# A nanobody against an HxlR family regulator

How does a binder grip a surface where greasy side chains lie among polar groups that are content in water? That is the problem posed by this site on an HxlR family transcriptional regulator from Dyella. Leucines on a helix and methionines on strands sit beside threonines, backbone groups and charged residues. Covering the nonpolar parts is generally favorable, but any polar group buried along with them needs a new partner.

Target sequence: MIQDEATTYVCPVELALQAIVGKWKPAILWELTAGARRFSELQSALPGIAHKVLSQQLAQLQRDGMVMRSEPASDAPPGYMLTLLGGTLRPALDALAQWGKAHGDRVSANAQEMNRHR

Starting nanobody: QVQLQESGGGLVQAGGSLRLSCAASGYSVSILDVGWYRQAPGKEREFVAAIFSSGSTIYADSVKGRFTISRDNAKNTVYLQMNSLKPEDTAVYYCAADLFIDGEITMYWGQGTQVTVSS

All structures and outcomes here are computed predictions, and none comes from an experiment. Residues are numbered sequentially along each chain, not by an antibody scheme.

In the starting model, the binder's Tyr37, Phe47, Phe52 and Asp98 gather around target Leu84, while its Phe52 and Ile58 meet target Thr88. The binder's CDR3 loop and Trp109 cover target Gly65, Met68, Met81 and Thr83, and binder Glu44 forms a salt bridge with target Arg37. Each step makes one or two substitutions in the binder and is compared with the parent sequence, meaning the best design so far.

## Around target Leu84 and Gly65

In CDR2, Phe52 rests on target Leu84 and Thr88, while Gly103 in CDR3 grazes target Arg63. Do Phe52 to His and Gly103 to Ile leave predicted affinity intact? No, it drops. The variant has no reliable modelled pose. A more polar ring may suit the leucine less well, but either substitution could be responsible.

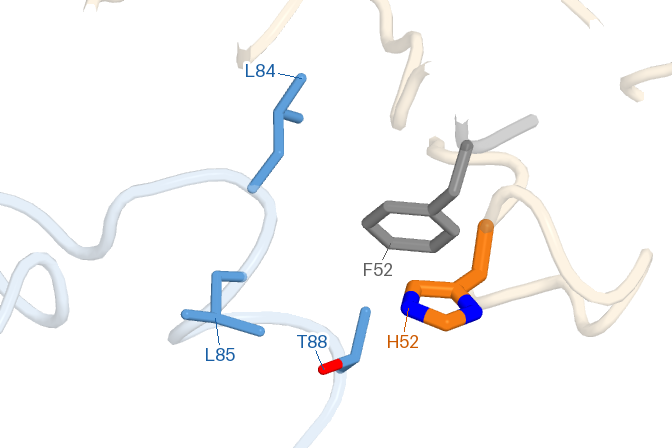
Phe52 to His, with the old side chain in gray, the new one in orange, and target Leu84, Leu85 and Thr88 in blue. Only one of the repeated predictions is pictured each time, with dashes for its possible hydrogen bonds; a bond that most other predictions lack is treated as absent in the text.

Asp98 in CDR3 lies against target Leu84 and hydrogen-bonds to its backbone. Does Asp98 to Ile, with Gly103 to Tyr beside target Arg63, make a better binder? No, it is predicted to make a worse one. Its placement on the target is uncertain. An isoleucine side chain cannot form the hydrogen bond, a plausible cost, though the tyrosine may also contribute.

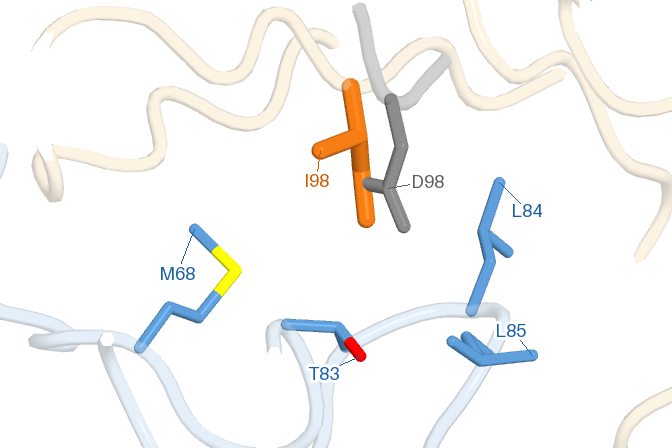
Asp98 to Ile, with target Met68, Thr83, Leu84 and Leu85.

Gly35 in CDR1 just reaches target Leu84, and Ile105 in CDR3 covers target Gly65 and Thr83. Do Gly35 to Asn and Ile105 to Arg give a better, worse or equivalent binder? A worse one, by prediction. No dependable pose emerges, so crowding near the leucine and a poorly placed charge are only possibilities.

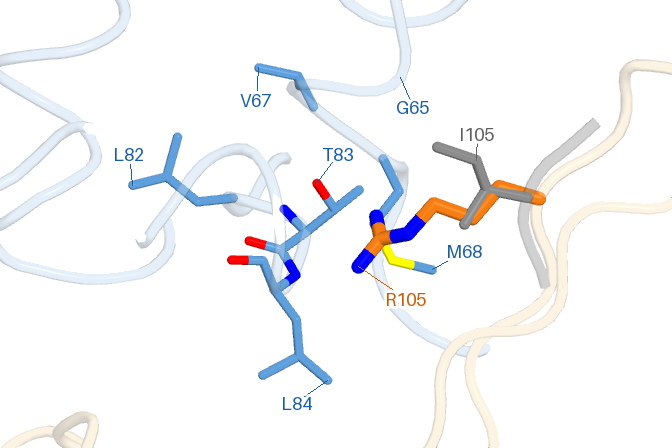
Ile105 to Arg, overlaid on the parent's pose near target Gly65, Met68 and Thr83.

Phe100 in CDR3 lies over target Gly65. Is the Phe100 to Leu variant worse at binding than the parent sequence? No, the two are predicted to be about equivalent. The leucine makes no lasting contact with the target, which suggests that the ring's contact is worth little. The starting design remains the parent sequence.

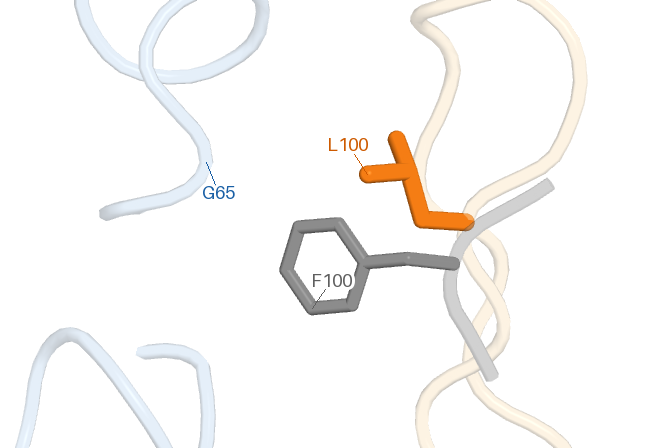
Phe100 to Leu beside target Gly65.

## The target's methionines and the neighboring helix

Met107 in CDR3 sits against target Met68 and Met81, both on strands. Is the effect of Met107 to Arg on predicted affinity positive, negative or null? Strongly positive, and this variant becomes the parent sequence.

Arg107 keeps the contact with target Met68 but not Met81, and binder Ile105 now reaches Met68 too. Arginine may lay its hydrocarbon stem on the methionine while leaving its charged tip in water, although the contacts alone do not explain so large a gain.

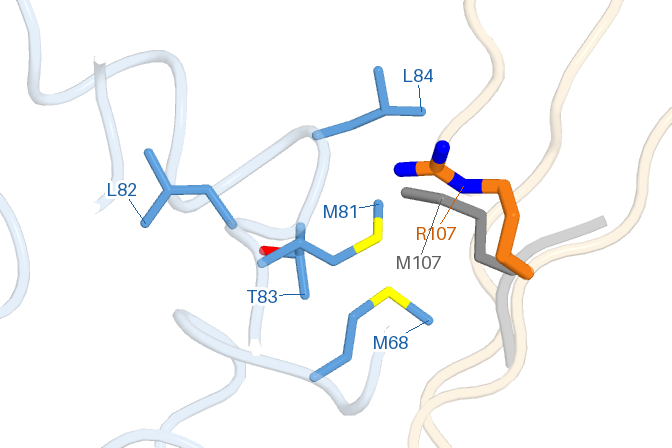
Met107 to Arg, with target Met68 and the stretch from Met81 to Leu84.

Binder Phe52 now touches target Leu84, Leu85 and Thr88, and Asp98 still bonds to the Leu84 backbone. Do Phe52 to Trp and Asp98 to Thr leave affinity intact? No, predicted affinity falls sharply. The variant cannot be placed with confidence. The larger ring may not fit, threonine may fall short of the backbone, or both.

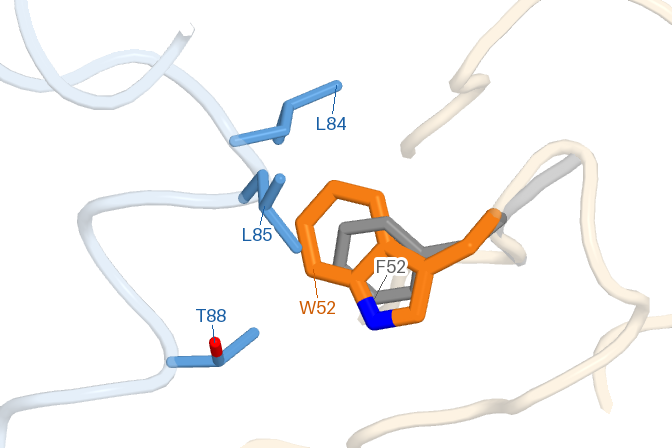
Phe52 to Trp, overlaid on the parent's pose with target Leu84, Leu85 and Thr88.

Val34 in CDR1 brushes target Leu84, while Ile105 spans target Gly65, Met68 and Thr83. Do Val34 to Ile and Ile105 to Lys improve the binder? No, computed binding is worse. Ile34 stays marginal, and Lys105 keeps Met68 and Thr83 but leaves Gly65. Binder Asp98 and Arg107 gain contacts with target Met68 and Met81, respectively. Another positive charge near Arg107 may be unfavorable, but the lysine is not tested alone.

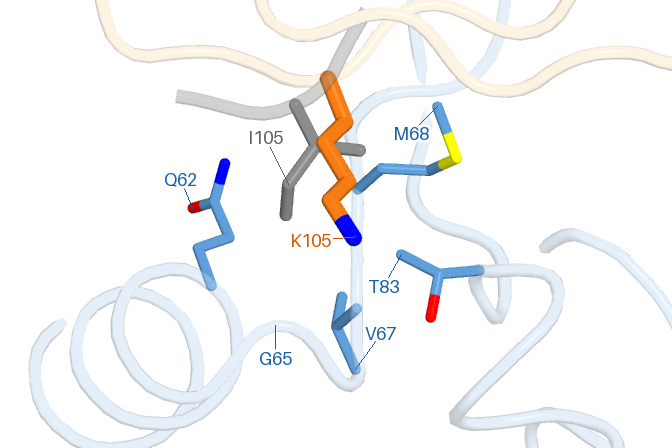
Ile105 to Lys among target Gln62, Gly65, Val67, Met68 and Thr83.

## The CDR1 and CDR2 side

Ile58 in CDR2 leans on target Thr88, and Thr106 in CDR3 skims target Met68. Do Ile58 to His and Thr106 to Arg give a better, worse or equivalent binder? A better one in the prediction, and both substitutions are carried forward. His58 still meets Thr88, and Arg106 has only a glancing contact with Met68. Histidine may suit the partly polar threonine, but the unchanged contacts give neither substitution the credit.

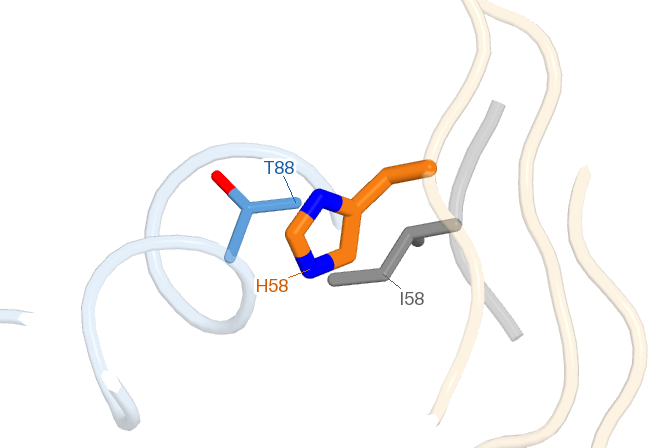
Ile58 to His beside target Thr88.

Ile31 in CDR1 has no persistent contact with the target. Does the Ile31 to Lys variant bind worse than the parent sequence? No, modelled binding is about the same, and the substitution is not kept. Lysine finds no steady partner either, so its charge probably stays in water.

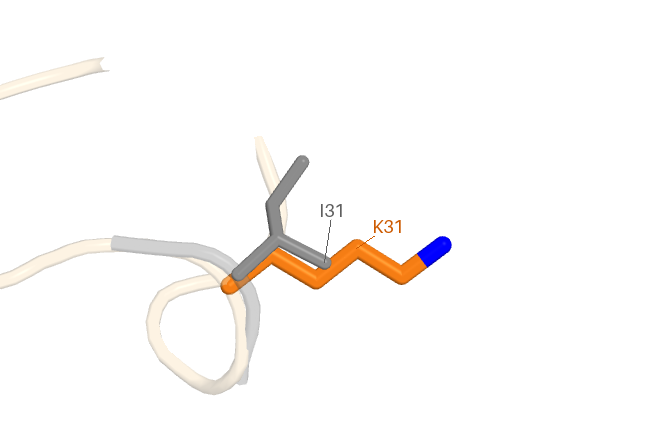
Ile31 to Lys, with no target residue near enough to draw.

Ala50 in CDR2 makes only faint contact with target Leu84. Is the effect of Ala50 to Phe on predicted affinity positive, negative or null? Strongly negative. The ring presses on target Leu84 and Thr88, but the binder shifts and its framework Phe47 loses Leu84. The added bulk seems to displace packing that is already in place.

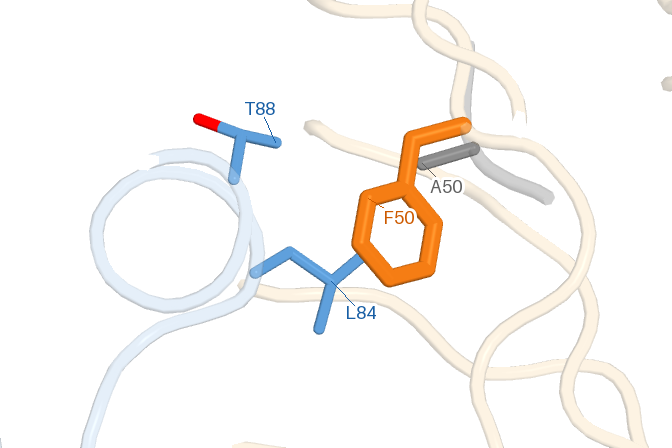
Ala50 to Phe, with target Leu84 and Thr88.

Asp33 in CDR1 lightly touches target Leu84 and Leu85. Does Asp33 to Thr leave affinity intact? No, computed affinity drops steeply. Thr33 settles against Leu84, and binder Arg106 gains a salt bridge with target Glu71, so the contacts do not explain the loss. Aspartate may help through its charge or by supporting the binder's loop shape.

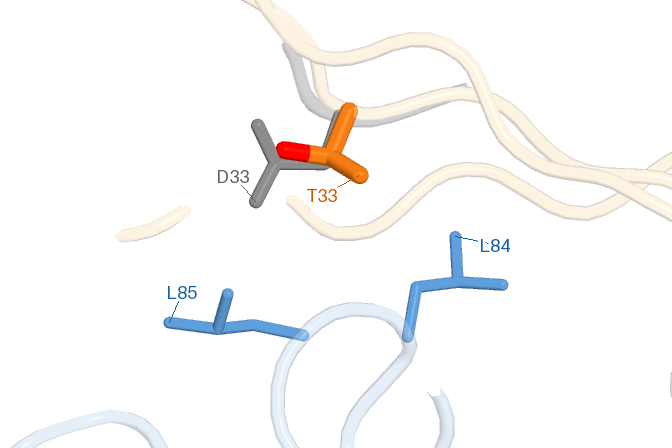
Asp33 to Thr, with target Leu84 and Leu85.

## CDR1 and CDR3 across the site

Binder Gly35 sits at the fringe of target Leu84, and Arg107 lies on target Met68. Do Gly35 to Met and Arg107 to Val make a better binder? No, a far worse one is predicted, with no trustworthy pose. Methionine may overfill the space that glycine leaves, and valine lacks arginine's reach and charge, but the two effects cannot be separated.

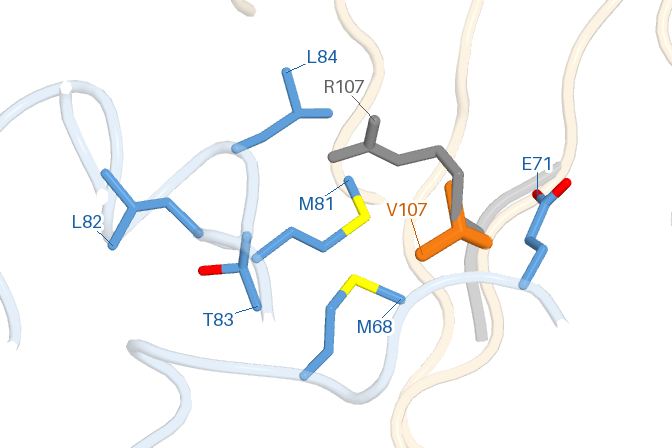
Arg107 to Val, overlaid on the parent's pose near target Met68, Glu71 and Met81.

Binder Asp98 holds the backbone of target Leu84, while Arg106 grazes target Met68. Is a binder with Asp98 to Ser and Arg106 to Lys better, worse or equivalent? Far worse, by prediction.

Ser98 hardly reaches Leu84, and Lys106 has no stable contact. The pose shifts, bringing binder Tyr37 to target Met68, Met81 and the Leu82 backbone. Binder Phe100 leaves target Gly65, and Ile105 leaves target Met68 and Thr83. Losing the aspartate's hydrogen bond may let the binder slide, though the lysine could play a part.

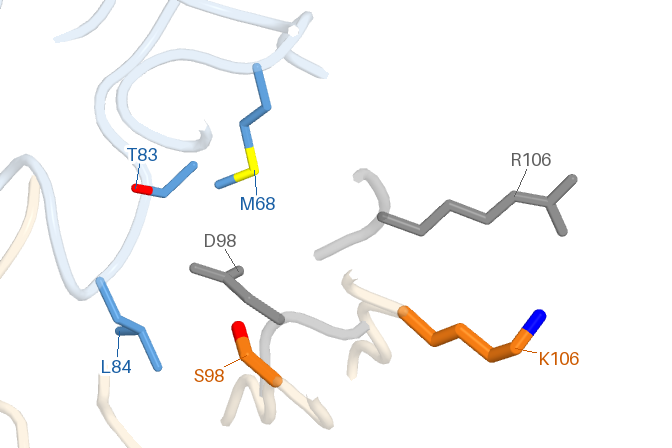
Asp98 to Ser and Arg106 to Lys, with target Met68, Thr83 and Leu84.

Binder Phe100 still covers target Gly65, now in a parent sequence carrying His58, Arg106 and Arg107. Is the Phe100 to Leu variant worse at binding in this setting? No, it is again predicted to be about equivalent, and phenylalanine stays. Leucine has no steady hold on the target, further suggesting that this contact is dispensable.

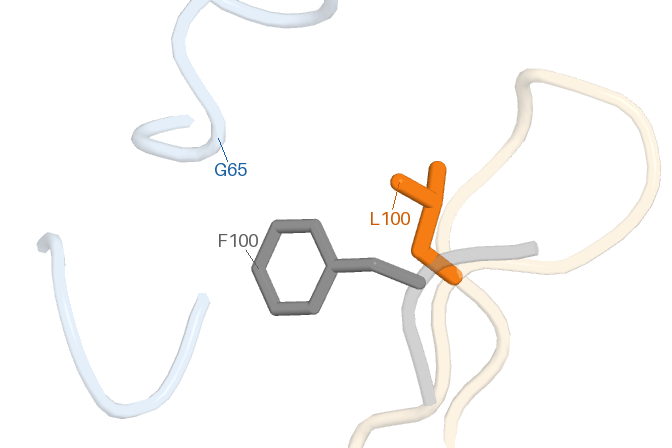
Phe100 to Leu, shown with target Gly65.

Binder His58 rests on target Thr88, and Arg107 on target Met68. Is the joint effect of His58 to Gln and Arg107 to Asn positive, negative or null? Strongly negative for predicted affinity. Both new residues keep those partners, yet the binder changes position. Loss of the long, charged arginine is a reasonable suspect, although the glutamine may share the blame.

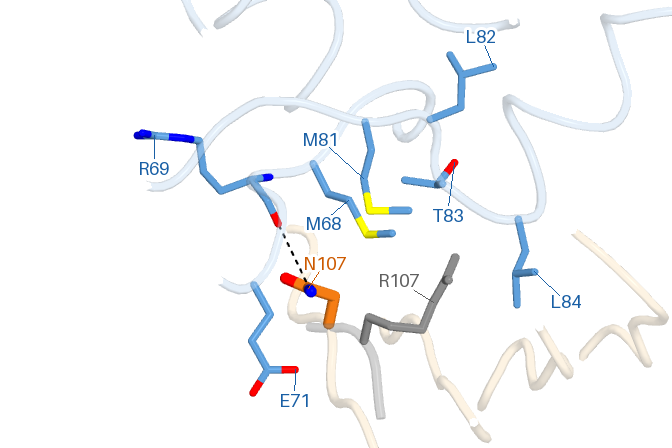
Arg107 to Asn near target Met68, Arg69, Glu71 and Met81.

Binder Asp33 lies just within reach of target Leu84 and Leu85. Does Asp33 to Val leave affinity intact? No, predicted affinity falls a long way. Val33 packs against Leu84, but binder Phe52 loses that leucine and Phe100 loses target Gly65. Valine and threonine both branch close to the backbone and both lack charge, so either feature could underlie their shared result.

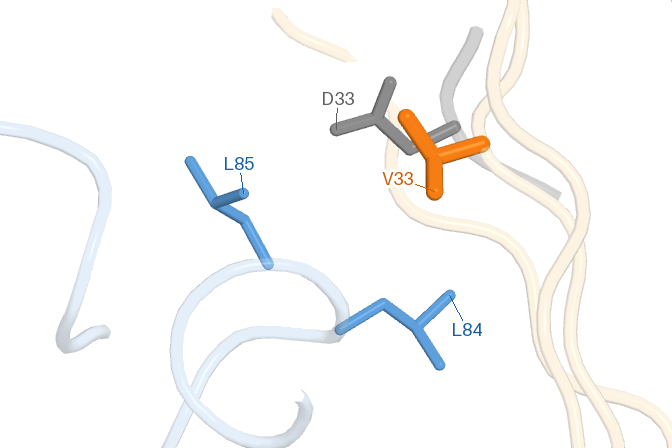
Asp33 to Val, with target Leu84 and Leu85.

## CDR3 around the target's Gly65 loop

Binder Ile105 contacts target Gly65, Met68 and Thr83. Does Ile105 to Thr make a better binder? Yes, it is predicted to, and it joins the parent sequence.

Thr105 keeps Met68 and Thr83 while releasing Gly65. Binder Phe100 now lies against target Arg63, and framework Trp109 hydrogen-bonds to target Glu71. A smaller, partly polar side chain may let CDR3 settle more comfortably on this mixed surface.

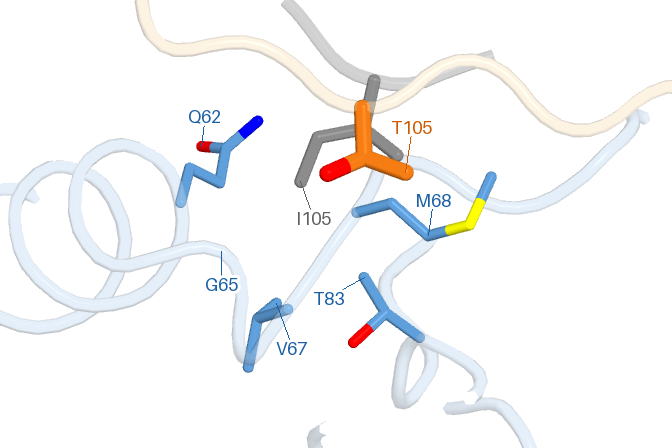
Ile105 to Thr among target Gln62, Gly65, Val67, Met68 and Thr83.

Binder Thr105 and Arg107 share target Met68, and Thr105 also meets target Thr83. Do Thr105 to Lys and Arg107 to Ile give a better, worse or equivalent binder? A far worse one, as computed.

In a shifted pose, Lys105 moves to target Gly65 while Ile107 stays on Met68. Binder Tyr37 gains target Met81 and Ala50 gains target Leu84, but binder Asp33 no longer packs against Leu84, and Phe100 leaves target Arg63 and Gly65. A positive charge at position 105 apparently cannot stand in for one at 107, though neither substitution is isolated.

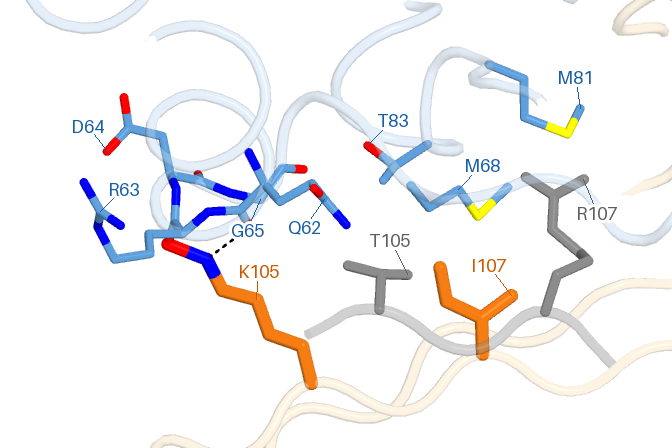
Thr105 to Lys and Arg107 to Ile, with target Arg63, Gly65, Met68, Met81 and Thr83.

Binder Gly103 skims target Gln62 and Arg63. Is the Gly103 to Asn variant worse at binding than the parent sequence? No, it is predicted to be about equivalent, and glycine is retained. Asn103 touches the same residues just as lightly, suggesting room for a modest polar side chain but little reward.

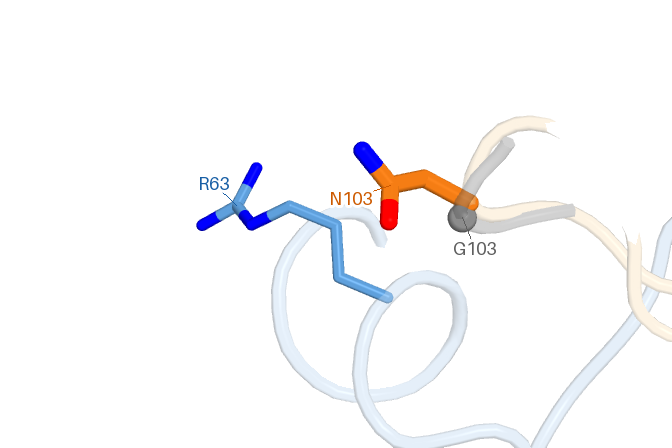
Gly103 to Asn beside target Arg63.

## The interface as a whole

The best design of the series carries Ile58 to His, Ile105 to Thr, Thr106 to Arg and Met107 to Arg. It is predicted to bind far better than the starting nanobody, and its interface is modelled with confidence.

Final sequence: QVQLQESGGGLVQAGGSLRLSCAASGYSVSILDVGWYRQAPGKEREFVAAIFSSGSTHYADSVKGRFTISRDNAKNTVYLQMNSLKPEDTAVYYCAADLFIDGETRRYWGQGTQVTVSS

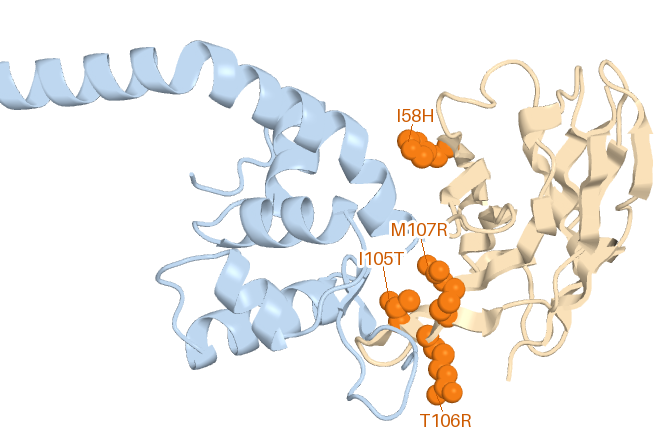
The final complex, with the target in pale blue, the binder in pale orange, and side chains that differ from the start as orange spheres.

The predictions favor a binder that encloses target Leu84 with the aromatic Tyr37, Phe47 and Phe52, alongside Asp33 and an Asp98 that bonds to the leucine's backbone. They favor keeping binder position 50 small and position 33 an aspartate, since phenylalanine at the first and threonine or valine at the second are very costly despite closer contact with the leucine. Keeping binder Gly35, Phe52 and Asp98 also looks prudent, though that evidence comes only from paired substitutions.

Over target Met68 and Thr83, the predictions favor a long, charged arginine at binder position 107 and a small threonine at 105, with Trp109 bonding to target Glu71. Binder His58, on target Thr88, and Arg106 are supported as a pair, while positions 31, 100 and 103 tolerate the single substitutions tried. The changes to avoid are bulk that crowds target Leu84 and, judging from paired substitutions, long positive side chains at binder position 105 and short neutral ones at 107.